Minibinder designs against RecX

Target, regulatory protein RecX from Pseudohongiella nitratireducens: MQSESQPDSGQGSRHHDDVDKTLVTALRRRAMDYLARREHSRLELELKLNKAFPGTSVELRSSVLDQLELDNLLSDTRFCEAFLNSRVERGYGPRMIRFELNQRGVREQVVEEVFVGADIDWRDVIFRLASRRGLDLVGDNKSALSIRDWQRHQRYFMSRGFSPEIINCVRELLDIHR

Starting binder, 67 residues: MEEQAEKVAEIIMELNEGKLTEEEAFDIAYKALKEINELSGGEQQYSDEQLRYIAFGALDDAEEELE

Structure prediction before any mutation:
Amino acid sequence: MQSESQPDSGQGSRHHDDVDKTLVTALRRRAMDYLARREHSRLELELKLNKAFPGTSVELRSSVLDQLELDNLLSDTRFCEAFLNSRVERGYGPRMIRFELNQRGVREQVVEEVFVGADIDWRDVIFRLASRRGLDLVGDNKSALSIRDWQRHQRYFMSRGFSPEIINCVRELLDIHR
Amino acid sequence: MEEQAEKVAEIIMELNEGKLTEEEAFDIAYKALKEINELSGGEQQYSDEQLRYIAFGALDDAEEELE
Repeated sequence: MQSESQPDSGQGSRHHDDVDKTLVTALRRRAMDYLARREHSRLELELKLNKAFPGTSVELRSSVLDQLELDNLLSDTRFCEAFLNSRVERGYGPRMIRFELNQRGVREQVVEEVFVGADIDWRDVIFRLASRRGLDLVGDNKSALSIRDWQRHQRYFMSRGFSPEIINCVRELLDIHR
Repeated sequence: MEEQAEKVAEIIMELNEGKLTEEEAFDIAYKALKEINELSGGEQQYSDEQLRYIAFGALDDAEEELE
């Protein structure tokens, strides 16, 4: 049962304001549901909200995101830190992580500050990844590989975002033959 | 490109039902994205290295969402 009375003067403008307040509430609720699961970049969240509410204006979604940033619920820096930690634990290299952060709209200055502060030992990261791939890097039973087998692993490490210099650290520990 | 990568990854995860290795799923996703990139032309050309990153990331994201 509807109990609302009809608005009076200037009603077109007031009617739009009521719709906007309803949309803002819905957008904010959806955004907080996403953020409750994990950190998001501003761009990532904008894209998700646009997909979920395709009829909303850029200005309306931006106002919601602005307020979430003011409330400290949305932070590109925290997203960057969480993303970096997660990718490192999963055995990804810095080239891929930097690319992914850029694609998610994190500014280069933020990425650099976070990378510097994290001070990750990429040799340790790639050695653990290599071990999980079955490569023995230590002791008398160093893995012996054909050059074709090594090229397959090298391609894998490159697609994981490791630089040639870091990959060579693994190569130097192996016995590679023709 | 990212929206297309999300769809490709979702399809692979849905149809895979655990039959594909990580390497096989990645290879399928990468090849699909490479074809899309070639058909696009213009401003949004990605290198092979970047396409591999996009494929890995999309499969990773799709796997997390299914859990």

The site on RecX was mostly helical and rich in arginine (R87, R90, R95, R104, R152, R155, R160). It also included the hydrophobic or aromatic L43, L47, Y92, M96, F99, Y156 and M158, along with E100, Q103, S159 and G161. All structures and binding changes here were computed, and none was measured in the lab. Each design was made from, and compared with, the best design so far.

1. Under E22→L/D60→T, predicted binding was worse. The swaps removed acids from binder helices 2 and 3. Neither this design nor the start could be placed reliably on RecX, so contacts offered no explanation. The start was retained.

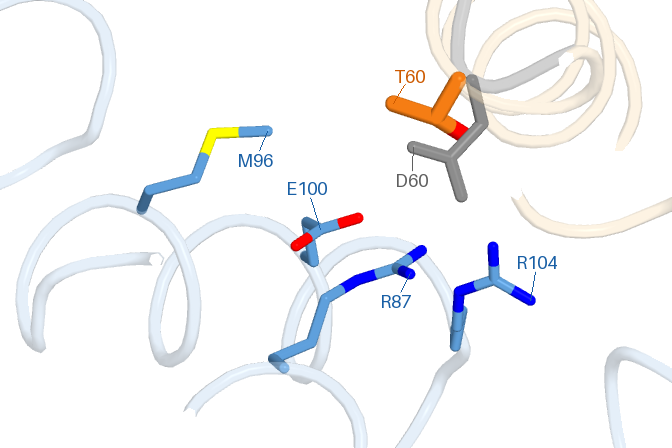
D60→T near target R87, M96, E100 and R104, with the old binder overlaid on the new pose (old side chain gray, new orange, target blue). Here and below, any dashes link polar atoms that lie close in one sampled model; the description keeps to bonds found in a majority of the models.

2. E17→D/Y53→F gave a predicted gain, and both swaps were kept. A well-defined pose appeared, with F53 in helix 3 nestled among target R95, M96, F99, S159 and G161. Loop residue D17 made no consistent contact. Losing the hydroxyl may have suited this largely nonpolar pocket, though the swaps were not tested separately.

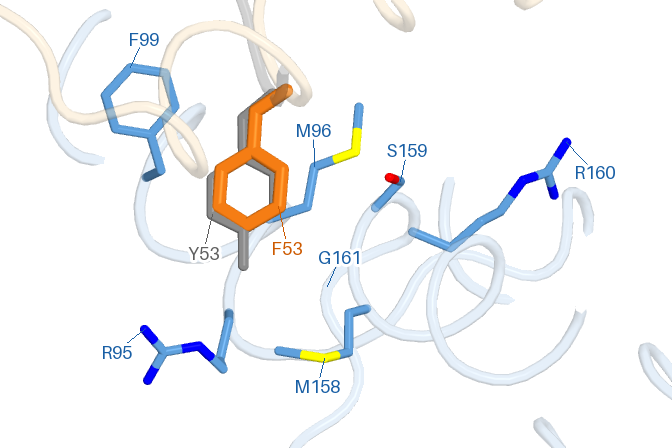
Y53→F among target R95, M96, F99 and M158 to G161.

3. The verdict on Y46→F/F53→W was a roughly equivalent predicted binder. W53 filled the same pocket and hydrogen-bonded to the backbone of target S159. Loop residue 46 still touched target F99 but lost its hydrogen bond to target Q103, while binder Q44 gained one. Binder F56 left target Y156. These changes may have cancelled out, and neither swap was kept.

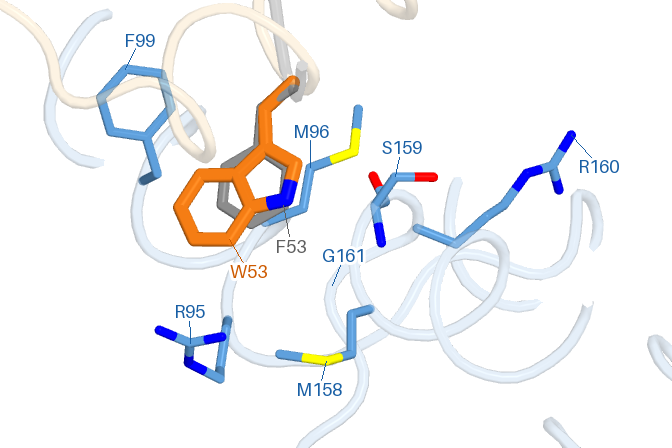
F53→W among target R95, M96, F99 and M158 to G161.

4. Per the model, binding after I36→S/F53→I fell sharply. I36 in helix 2 had rested against target Q103, and F53 had filled the pocket. With a small polar residue at one position and a branched one at the other, no reliable pose remained. Either swap could have been responsible.

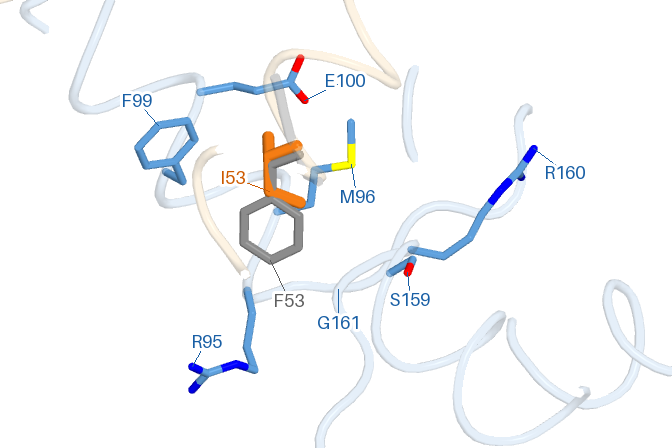
F53→I, overlaid on the earlier pose, near target R95, M96, F99 and S159.

5. F53→L/D60→T was expected to bind far more weakly. The pose became uncertain. Leucine lacked the flat ring of F53, and threonine lacked the charge of D60, which had formed a salt bridge with target R90 and a hydrogen bond with target Y92.

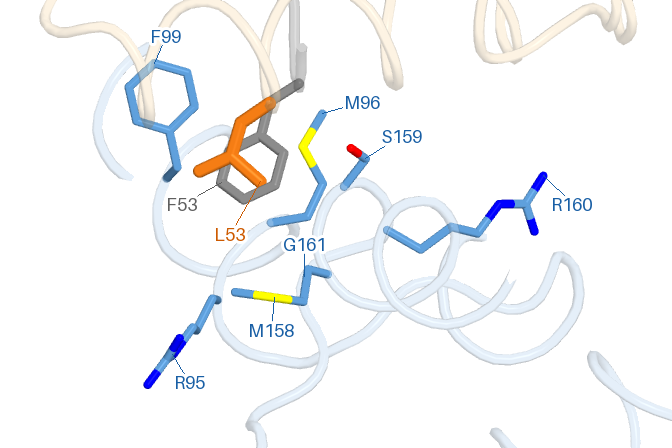
F53→L among target R95, M96, F99 and M158 to G161.

6. Under F53→K alone, predicted binding was far worse. The model could no longer settle on a pose. A flexible, positively charged chain was probably a poor substitute for a ring between target M96 and F99, especially beside target R95.

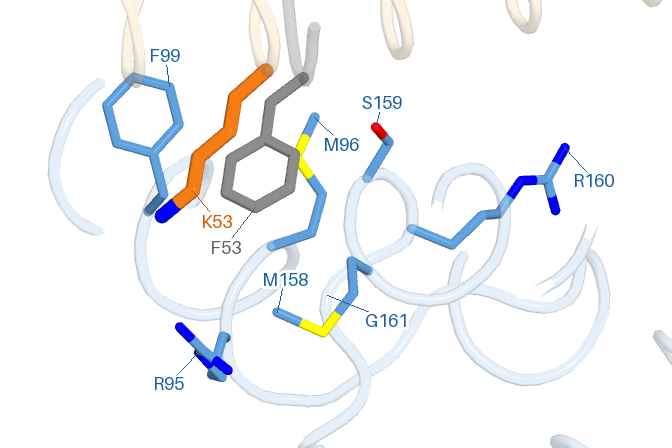
F53→K among target R95, M96, F99 and M158 to G161.

7. F56→N/G57→R gave a large predicted gain, and both helix 3 swaps were kept. F56 had lain against target Y92, M96, Y156, S159 and R160, whereas the smaller N56 hydrogen-bonded to S159 and R160. G57 had only grazed target M96. R57 lay along it and formed a salt bridge with target E100, despite approaching the like-charged target R87 and R90. In helix 1, binder E14 now paired with target R155, and binder L15 met target Y156 and S159, while binder L39 lost its packing against target L47. Better polar pairing plausibly helped, but the credit could not be divided.

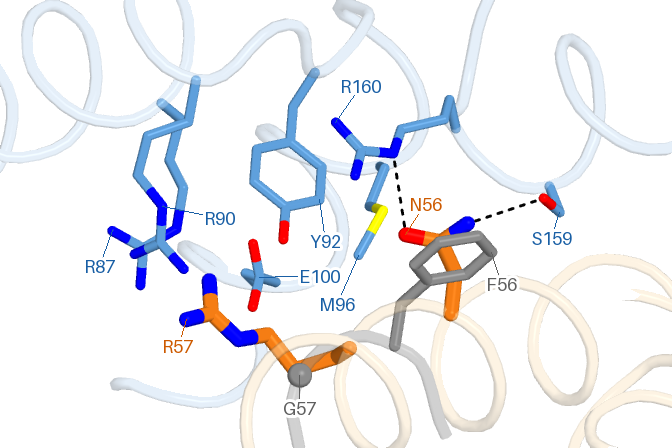
F56→N/G57→R near target R87, R90, Y92, M96, E100, S159 and R160.

8. The verdict on L15→F/E38→M was a severely impaired predicted binder. L15 had sat against target Y156 and S159, while E38 in helix 2 had only brushed target L47 and K51. The design had no dependable pose, and those earlier contacts did not show which swap mattered.

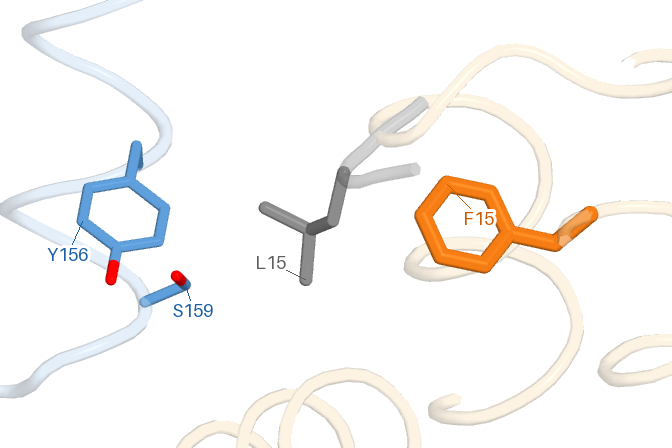
L15→F, overlaid on the earlier pose, beside target Y156 and S159.

9. Per the model, binding after L39→T/F53→I dropped steeply. No clear pose survived. L39 in helix 2 had only skimmed target L43, L47 and Q103, making the missing ring at 53 the likelier cause, although threonine could also have weakened the helix.

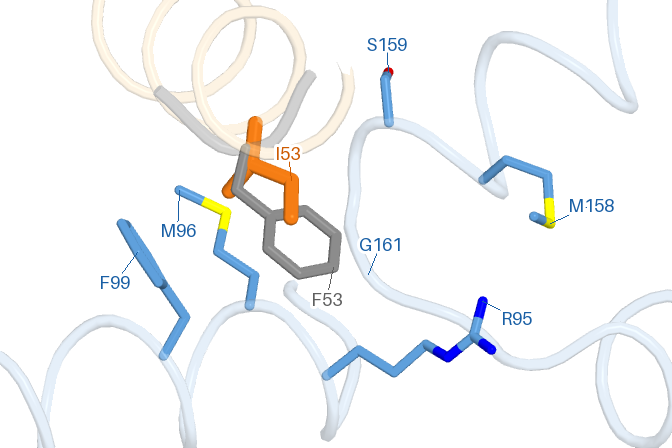
F53→I among target R95, M96, F99, M158, S159 and G161.

10. L15→I/E38→L/R52→P/D60→E was expected to bind far more weakly. Its placement was uncertain. Proline replaced an arginine that had touched target S159, and may have distorted helix 3. Glutamate lengthened the acid that had engaged target Y92 and R160. The swaps at 15 and 38 further obscured the cause.

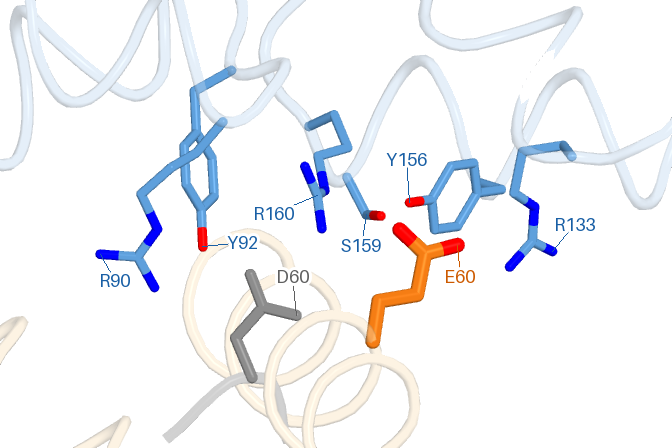
D60→E, overlaid on the earlier pose, near target R90, Y92 and R160.

11. Under I54→Y/E64→Q, predicted binding was far worse. Y54 in helix 3 kept the contact with target F99 and added a hydrogen bond to target Q103, but binder I36 lost contact with both. Neutral Q64 gave up the salt bridge to target R90. Crowding by tyrosine, the lost charge, or both may have outweighed the new bond.

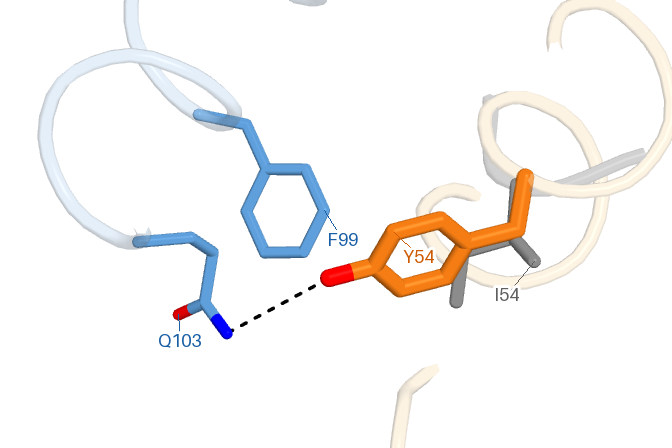
I54→Y beside target F99 and Q103.

12. E38→L/F53→L/R57→I/D60→Q gave a large predicted loss. The swaps removed the pocket ring, the charges that had paired with target E100 and R160, and a peripheral acid. No reliable pose remained, and no single swap could be blamed.

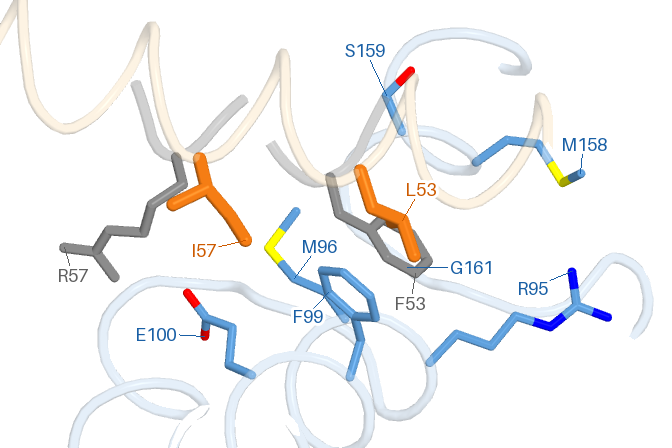
F53→L/R57→I near target R95, M96, F99 and E100.

13. The verdict on S40→D/E49→R/Q50→K/E64→R was a much weaker predicted binder. Binder E49 and E64 had paired with target R95 and R90, Q50 had touched target F99, and S40 had grazed target Q103. The pose became unresolved, plausibly because new positive charges faced the target's arginines.

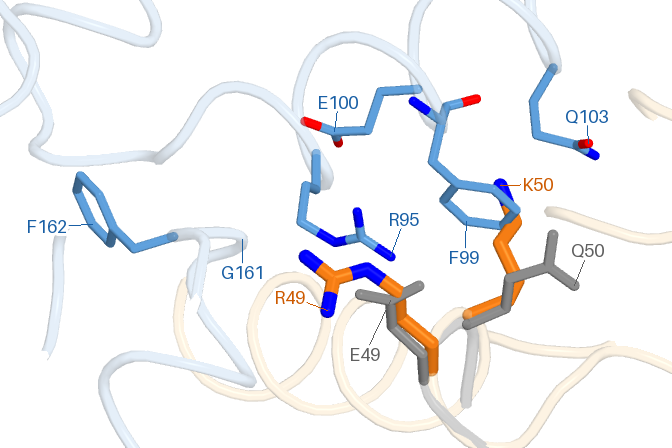
E49→R/Q50→K, overlaid on the earlier pose, near target R95, F99 and Q103.

14. Per the model, binding after R52→G rose, and the swap was kept. R52 had pressed against target S159, which glycine hardly reached. Binder D17 gained a salt bridge to target R152, and binder R57 now lay against and hydrogen-bonded to target Y92. Removing a bulky cation may have let the binder settle better on this basic surface.

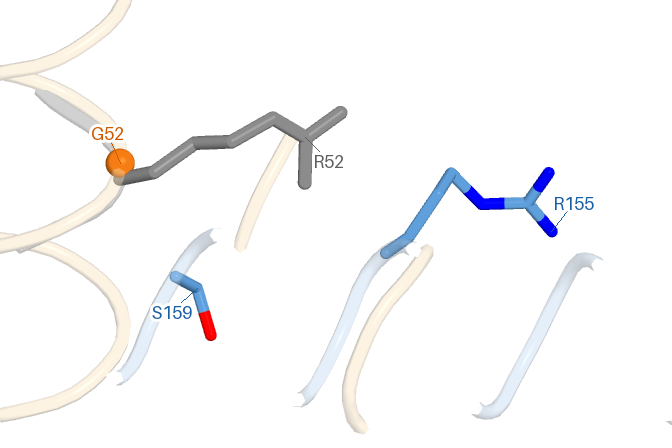
R52→G beside target R155 and S159.

15. L15→F/K34→E/E63→L/E64→D was expected to bind more tightly, and all four swaps were kept. Where L15 had touched target Y156 and S159, F15 lay against target R152, R155 and Y156. D64 preserved the salt bridge to target R90, which binder D60 also engaged, and binder E14 gained a backbone hydrogen bond to target R152. Positions 34 and 63 made no consistent contact before or after. L15→F had also been in design 8, so its effect may have depended on the accompanying swaps or on G52.

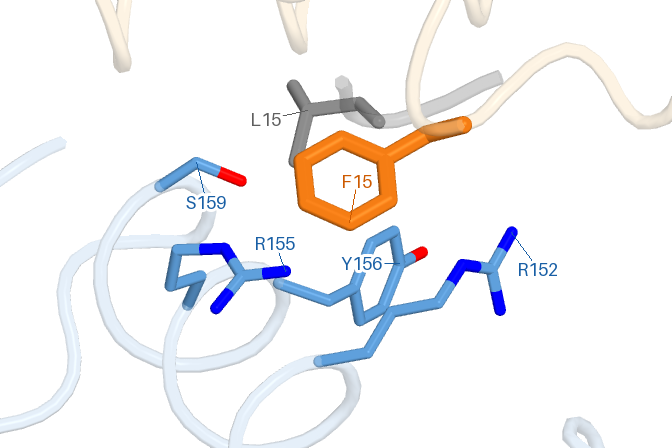
L15→F beside target R152, R155, Y156 and S159.

Design 15 was the best overall, with a confidently modelled interface and far better predicted binding than the start.

Final binder: MEEQAEKVAEIIMEFNDGKLTEEEAFDIAYKALEEINELSGGEQQYSDEQLGFIANRALDDALDELE

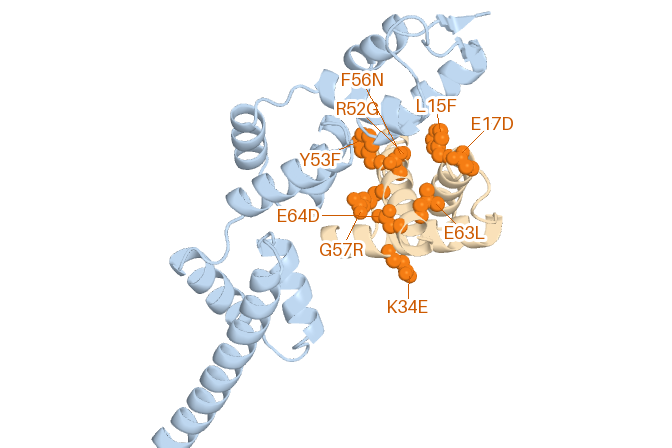
The final complex, with the target pale blue, the binder pale orange and side chains that differ from the start as orange spheres.

The predictions favored an interface centered on helix 3, with an aromatic ring at binder position 53 in the pocket by target M96 and F99. Phenylalanine was retained, and tryptophan appeared tolerated. Binder I36, Y46, Q50 and I54 surrounded target F99. Small, polar N56 engaged target S159 and R160, and was favored together with R57, which ended up against target Y92 and M96. Glycine was preferred to arginine at 52, and F15 fitted beside target Y156 in the final context. Binder acids met the target's arginines: E14 with R155, D17 with R152, E49 with R95, D60 with R90 and R160, and D64 with R90.

The predictions argued against lysine at 53. Less certainly, since these swaps came in combinations, they disfavored aliphatic residues at 53, proline at 52, tyrosine at 54, and neutralizing or reversing the acids at 49, 60 and 64.